A minibinder against a bAvd-like domain-containing protein from Eubacteriales

The starting design is a 63-residue minibinder that rests its first two helices, and the loop between them, against a helical face of a bAvd-like domain-containing protein from Eubacteriales. All structures and binding effects described here are computed, not measured.

Target sequence: MEESQNTGTVTKDDSFQILQKVEDMIDYAYPLIKKWSIADKYAIGNDLMDCMKKLLRLSVDIREKYYKKTTLGDFDRENKTLQEFIKVAYDLNILKGLSSYKEWTRRSEEIGRMIGGFINTVNGANSDADNTATQQQKSSRYGNSRYKRH

Starting binder sequence: SREAAAAEFRALAPHLSFRVFRALLDFFIESRGDDDDEEAARRIARELLSEYIRANPDRWARR

Co-folded model of the target and the binder:
């Protein structure tokens, strides 16, 4: 049953779709941010771009690393932070236009649902690996990245 | 630092469409404040763009 999901293909396919969706969102949102004043970019535009760039890095990490349960959690939290910043930009009249606000938010929410589903699937399979990784979690600060033998 | 940003872009570049890659470079250049930082950022961006085009020649084969 462990291989019923084509583990490598499903994992790579899922991370590829996440990366594609993050790229699509940046392609949608960057032209909006590009037009903002320098003051508005400094106030929140840089934070928005930084969030989306971090989502790109996390998408690549998920694709490149097998056991990145922490990375999925970091992704989910960063994506929610992005949604908060989008709302703030709209509330401050920096992001102008209800349709732009709704579309950017919808794209982020779609990604959030994909991540949530991926977390649930991986945590279900990783419950057994998580029991093993619980021993690694005891040393999570210590053995987190460079020891990835699996 | 500028070198850290270049390494970051090199790591991301194979995964990015040209449009997104260019958008991130443009934003990085425009968000720099000082002329010295902007000039250095433009030089780094030119190197990264040249490397991207060389590695992905068919993405914009209109030339």

On binder helix 1, E8 forms a salt bridge with target R57, L12 lies against target R57 and V60, and H15 also meets V60. In the binder's loop, L16 touches target L56, and S17 makes a backbone hydrogen bond to target E23. Binder helix 2 pairs R19 with target D27, then lays V20, A23, L24 and F27 across target E23, I26, Y30, N46, M49 and K53. Each variant is made from and compared with the reference, meaning the best design so far.

The first variant is S17->Q/R19->K, which replaces the serine bonded to target E23 and the arginine paired with target D27. The binder bearing these mutations is predicted to underperform the reference by a wide margin. It has no reliable modelled pose. A longer side chain may fit poorly at loop position 17, though this variant cannot separate the two mutations.

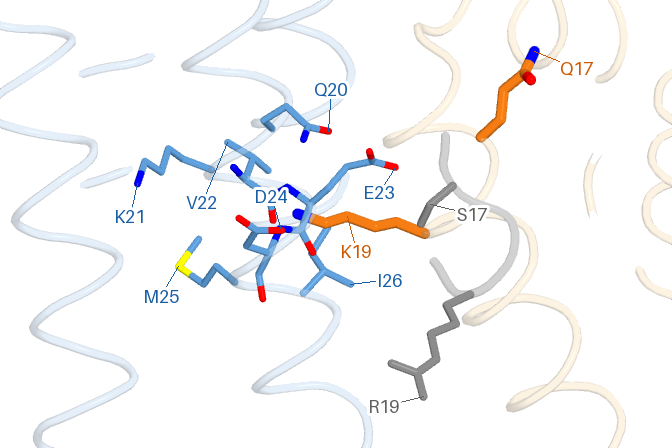
S17->Q/R19->K overlaid on the reference pose near target E23, D24 and I26, with old side chains gray, new ones orange and target residues blue. Dashes in these pictures mark polar contacts in a single prediction; some don't hold up in repeat predictions, and the text doesn't count them.

F27->E puts an acid on binder helix 2, where the phenylalanine ring lies against target Y30, N46 and M49. The change leaves predicted affinity about the same, and the reference stands. The glutamate stays against target Y30, adds a backbone hydrogen bond to it and forms a salt bridge with target K53. These polar contacts may make up for the lost ring packing.

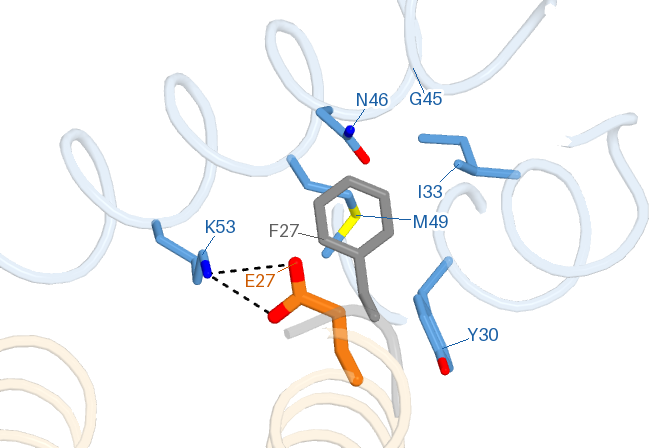
F27->E among target Y30, N46, M49 and K53.

A11->S adds a hydroxyl to a binder helix 1 residue that has no steady contact with the target. The short version: likely better binding. The serine hydrogen bonds to target R57, already the partner of binder E8, and probably helps hold that flexible arginine in place. This variant becomes the reference.

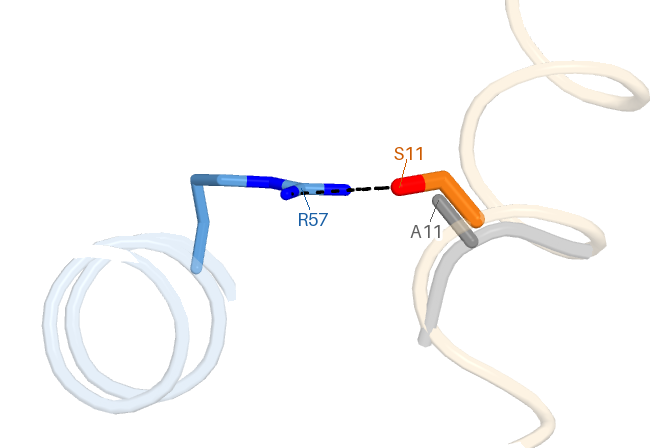
A11->S beside target R57.

H15->N/V20->R changes the histidine resting on target V60 and the valine set against target E23 and I26. The binder bearing this pair is expected to fall far short of the reference. It cannot be placed on the target with confidence. Arginine may be too large for the space valine occupies, but the loss of the histidine could also contribute.

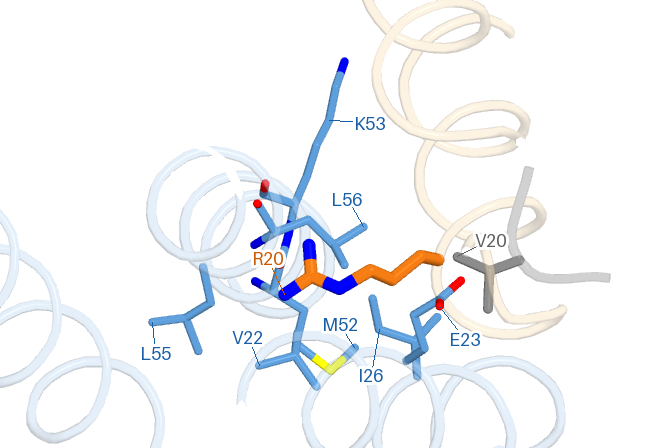
V20->R overlaid on the reference pose, with target E23, I26, K53 and L56.

F9->L trims a binder helix 1 residue that only grazes target K53. The change increases the binder's computed affinity and is carried forward. The leucine has no lasting target contact, while binder F27 gains packing on target D50 and binder L16 loses it on target E23. These contacts do not explain the gain.

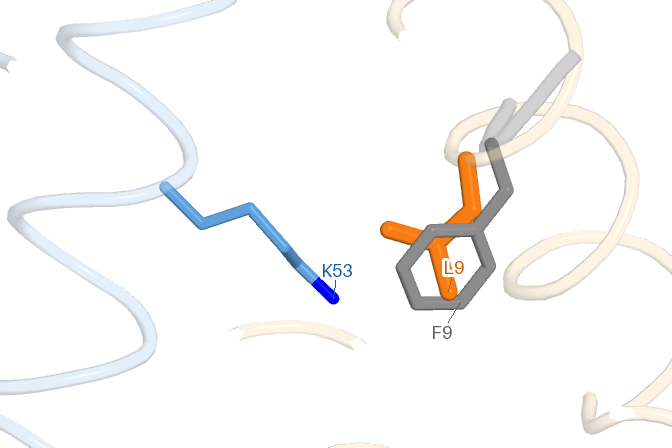
F9->L with target K53.

L24->E/D26->S alters two residues of binder helix 2, the leucine lying along target K53 and the aspartate touching target Y30. In short, binding is likely much worse. No dependable pose emerges. A charge at position 24 may be costly if it is partly buried, and serine may be a poor substitute for the acid at 26, but neither is tested alone.

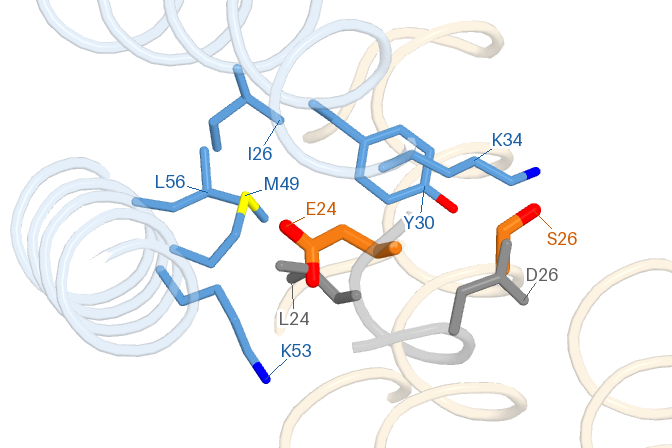
L24->E/D26->S with target Y30, K34, M49 and K53.

L12->D places an acid on binder helix 1, where leucine leans on target R57. The binder bearing it is predicted to do far worse than the reference. Its position on the target is uncertain. Aspartate can pair with arginine, but this site probably needs leucine's shape and nonpolar surface against the hydrocarbon part of that side chain.

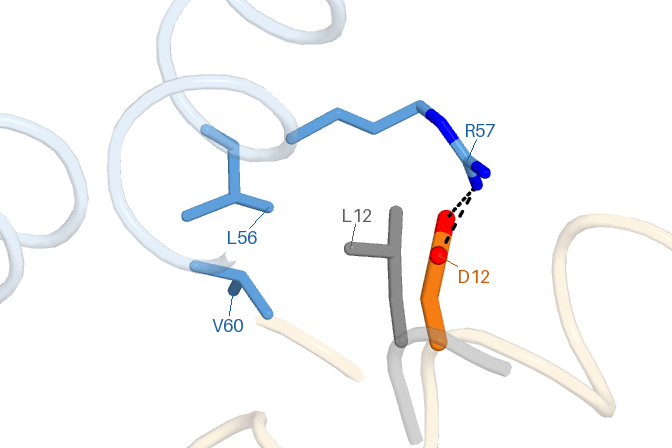
L12->D with target L56, R57 and V60.

F27->N substitutes a small amide for the ring, which in the current reference touches target N46, M49 and D50. The change has little effect on modelled affinity and is not kept. The asparagine contacts target Y30 and M49, with a backbone hydrogen bond to the tyrosine and a hydrogen bond to target K53. Binder D26 also gains bonds to target Y30 and K34, so polar contacts again seem to offset the missing ring.

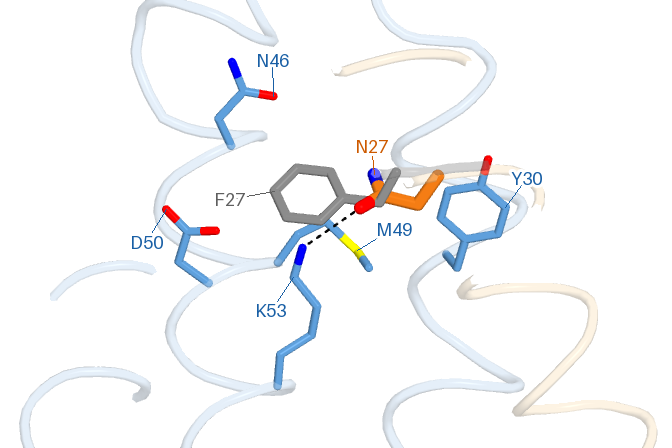
F27->N among target Y30, N46, M49, D50 and K53.

L16->F enlarges the binder loop residue that sits against target L56. The short version: likely much worse binding. The variant finds no convincing pose. A plausible reading is that the rigid ring does not fit where leucine does and disturbs the loop joining the two contact helices.

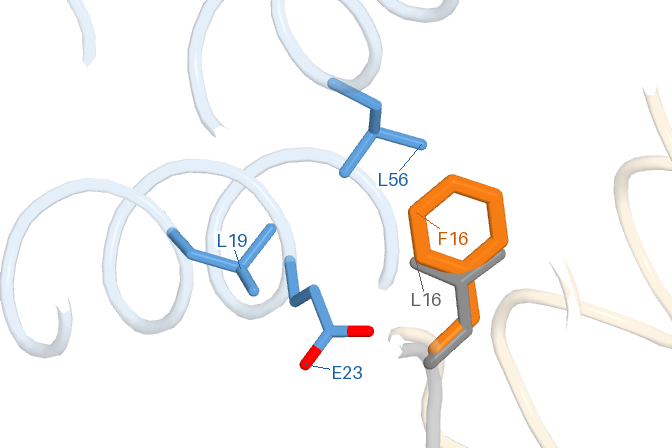
L16->F with target L19, E23 and L56.

L12->I/S17->L changes the leucine on target R57 and the serine that now bonds to target E23 through both backbone and side chain. The binder bearing both is computed to trail the reference badly. There is no trustworthy pose to inspect. Leucine at 17 lacks the hydroxyl, and isoleucine at 12 branches closer to the helix backbone, so either or both could be responsible.

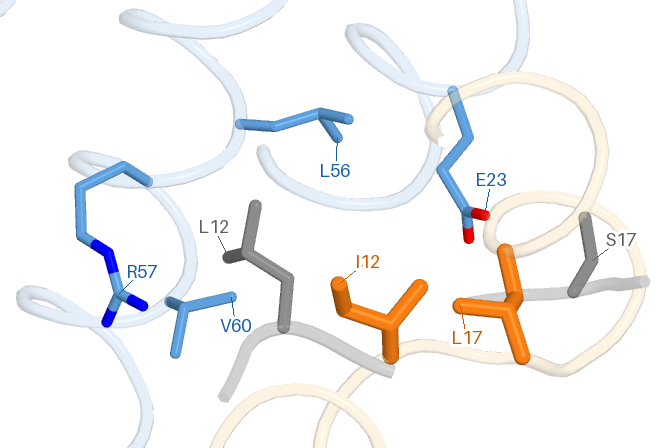
L12->I/S17->L overlaid on the reference pose, with target E23, L56, R57 and V60.

V20->T exchanges a methyl for a hydroxyl on the binder residue facing target E23 and I26. The change raises predicted affinity, giving a new reference. Threonine keeps that packing and adds hydrogen bonds to target E23 and D27. It likely suits the site because it retains valine's size while offering a donor to an acidic patch. Nearby, binder D26 gains a hydrogen bond to target Y30, though binder E30 loses a salt bridge with target K41.

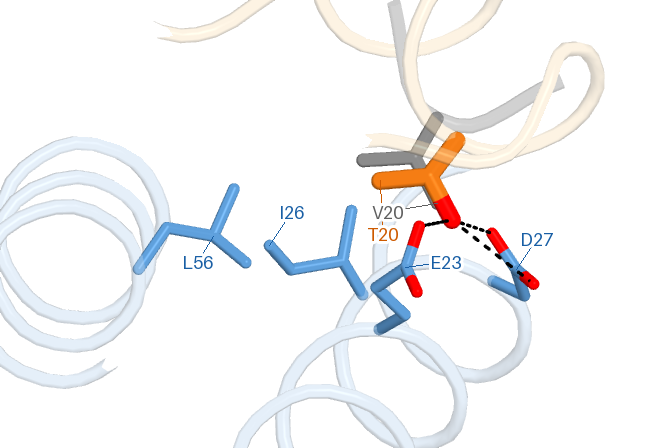
V20->T with target E23, I26, D27 and L56.

F27->E is now made in the T20 background, where the phenylalanine touches target Y30, N46, M49 and K53 and has a backbone hydrogen bond to the tyrosine. In brief, there is likely no change, and the reference keeps F27. The glutamate forms a salt bridge with target K53, while binder T20 loses packing on target I26 and binder A23 on target Y30. The gains and losses appear to cancel.

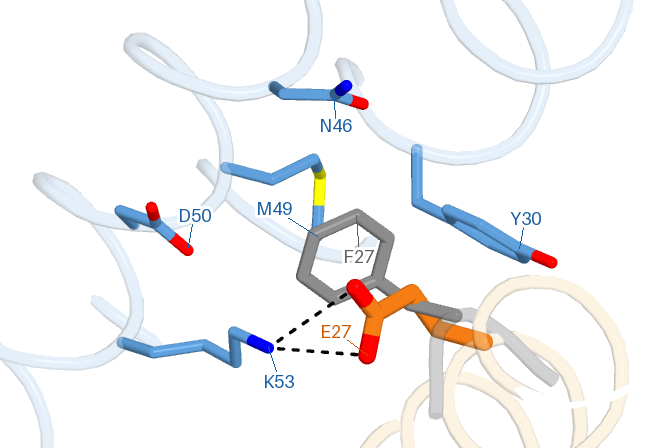
F27->E with target Y30, N46, M49, D50 and K53.

D26->V replaces a binder aspartate that rests on target Y30, hydrogen bonds to it and forms a salt bridge with target K34. The binder bearing valine is predicted to underperform the reference severely. Valine still touches target Y30 but can make neither polar interaction, and binder F27 loses its backbone bond to that tyrosine. Binder E30 picks up target K34, apparently without compensating, which suggests that the carboxylate at 26 matters more than simple contact.

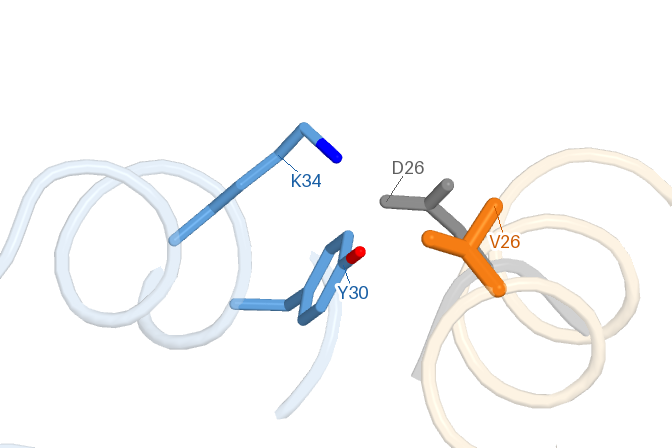
D26->V beside target Y30 and K34.

A23->I/W60->A enlarges the binder alanine touching target Y30 and removes a helix 4 tryptophan that has no steady target contact. Together the changes increase expected affinity, and both are carried forward. Binder I23 reaches target D27 as well as Y30, while binder A60 stays out of contact. On helix 1, binder L12 gains packing on target V60, and binder H15 on target E64. Fuller packing at 23 is a reasonable explanation, but an indirect effect from position 60 cannot be excluded.

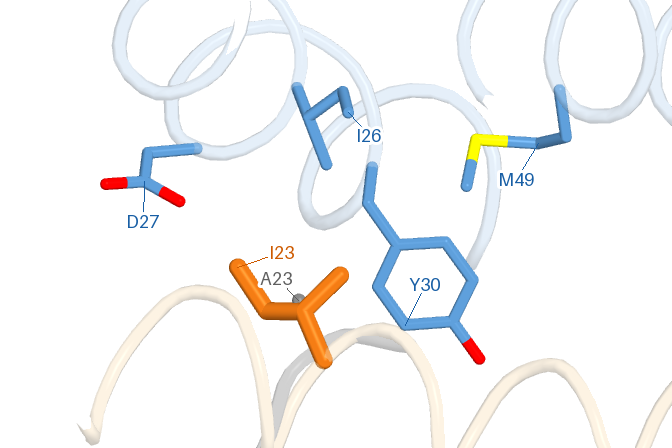
A23->I with target I26, D27, Y30 and M49.

E8->P puts proline in binder helix 1, in place of the glutamate paired with target R57. The short version: likely worse binding. Proline makes no consistent target contact, and binder H15 loses its packing on target E64. The missing salt bridge is a probable cause, and proline may also distort the helix.

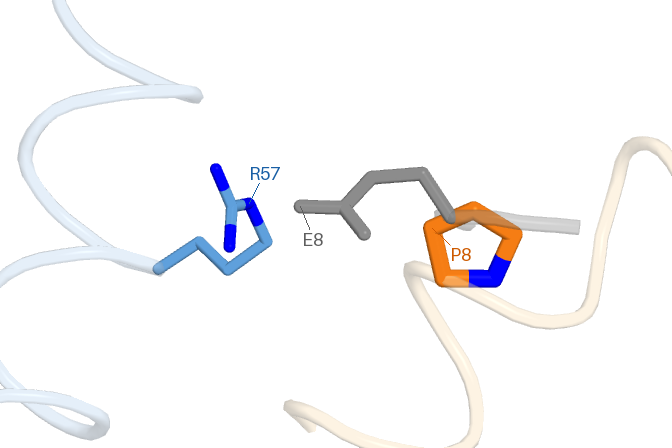
E8->P with target R57.

R19->K, this time alone, replaces an arginine that lies against target D27, forms a salt bridge with it and hydrogen bonds to its backbone. The binder bearing lysine is predicted to perform like the reference, which is retained. Lysine keeps only the packing, so the arginine's polar bonds seem to add little. This points to S17->Q as the likelier problem in the first variant, although the background differs.

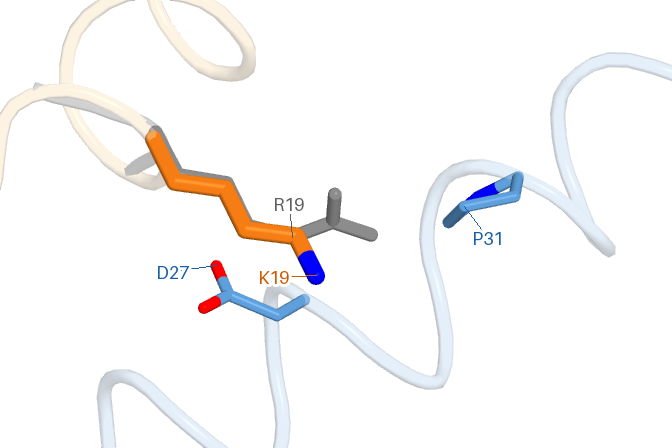
R19->K with target D27 and P31.

F27->E is next made alongside binder I23, with the ring still touching target Y30, N46, M49 and K53. The change does not appreciably alter computed affinity and is not adopted. Glutamate gives up target N46 but keeps the other partners, adding a backbone bond to target Y30 and a salt bridge with target K53. The mixed polar and nonpolar surface here appears to accept either chemistry.

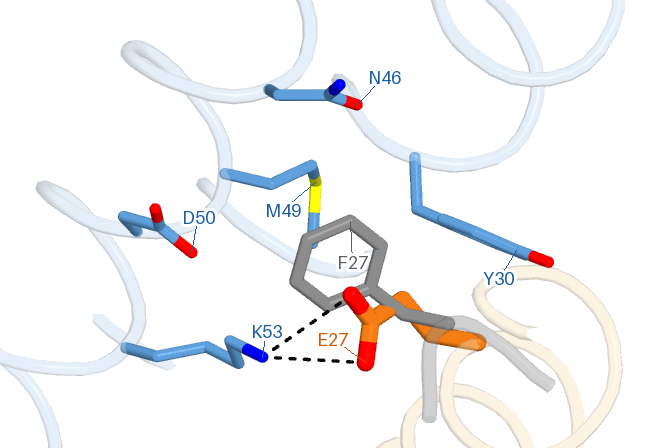
F27->E shown with target Y30, N46, M49 and K53.

R32->Q removes a positive charge from a binder loop residue with no regular target contact. Put briefly, binding is likely unchanged, and the reference stays. Glutamine makes no steady contact either, so the position is probably too far from the interface to matter.

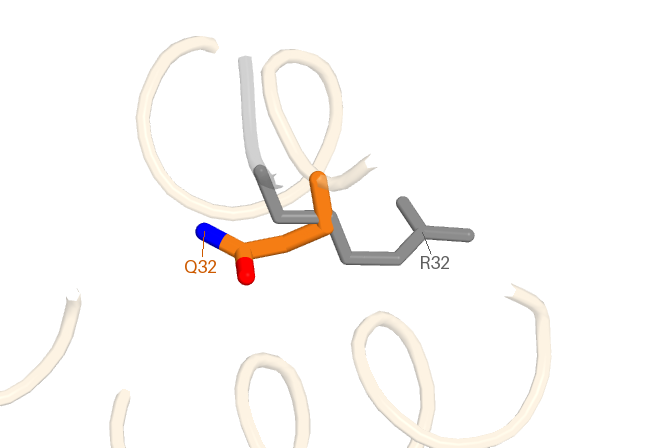
R32->Q, with no target residue close enough to be drawn.

R19->K/F27->E replaces both the arginine bonded to target D27 and the ring lying on target Y30, N46, M49 and K53. The binder bearing the pair is expected to roughly match the reference and does not replace it. Lysine only rests against target D27, while glutamate engages target Y30 and forms its salt bridge with target K53. Two mutations that look neutral separately also look neutral together.

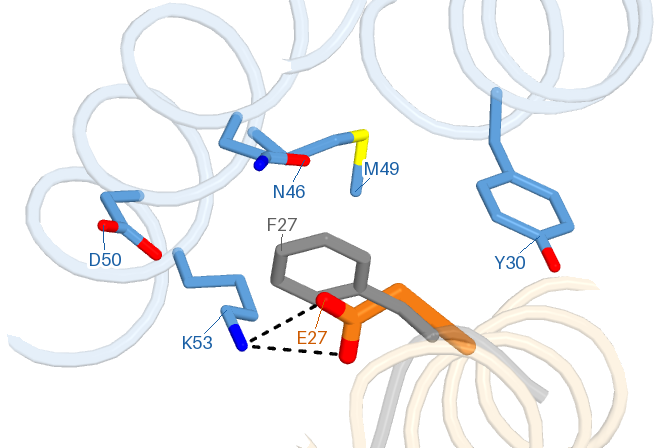
F27->E from the paired variant, with target Y30, M49, D50 and K53.

The best design overall carries F9->L/A11->S/V20->T/A23->I/W60->A. It is predicted to bind far better than the starting design, and its interface is modelled with confidence.

Final binder sequence: SREAAAAELRSLAPHLSFRTFRILLDFFIESRGDDDDEEAARRIARELLSEYIRANPDRAARR

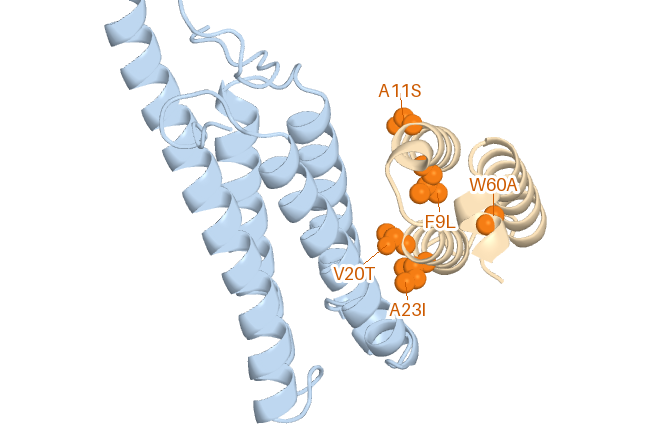
The whole final complex, with the target pale blue, the binder pale orange and side chains that differ from the start as orange spheres.

The predictions favor a binder whose first helix surrounds target R57 with an acid at position 8, a small hydrogen bonding side chain at 11 and leucine at 12, while binder H15 meets target V60 and E64. In the binder's loop, they favor leucine at 16 against target L56 and serine at 17 bonded to target E23. On binder helix 2, they favor threonine at 20 for target E23 and D27, and aspartate at 26 for target Y30 and K34. Isoleucine at 23 and leucine at 24 supply packing, though the evidence for these, as for positions 15 and 17, comes only from paired mutations. Away from direct contact, leucine at 9 is favored for reasons that remain unclear.

Binder position 27 accepts phenylalanine, glutamate or asparagine, 19 accepts lysine and 32 accepts glutamine, all without predicted gain. The predictions argue against proline at 8, aspartate at 12, phenylalanine at 16 and valine at 26, and less certainly against larger residues at 17 or 20 and an acid at 24. Overall, they favor keeping the close fit around the loop and adding small hydroxyl groups where the target's charged side chains are already within reach.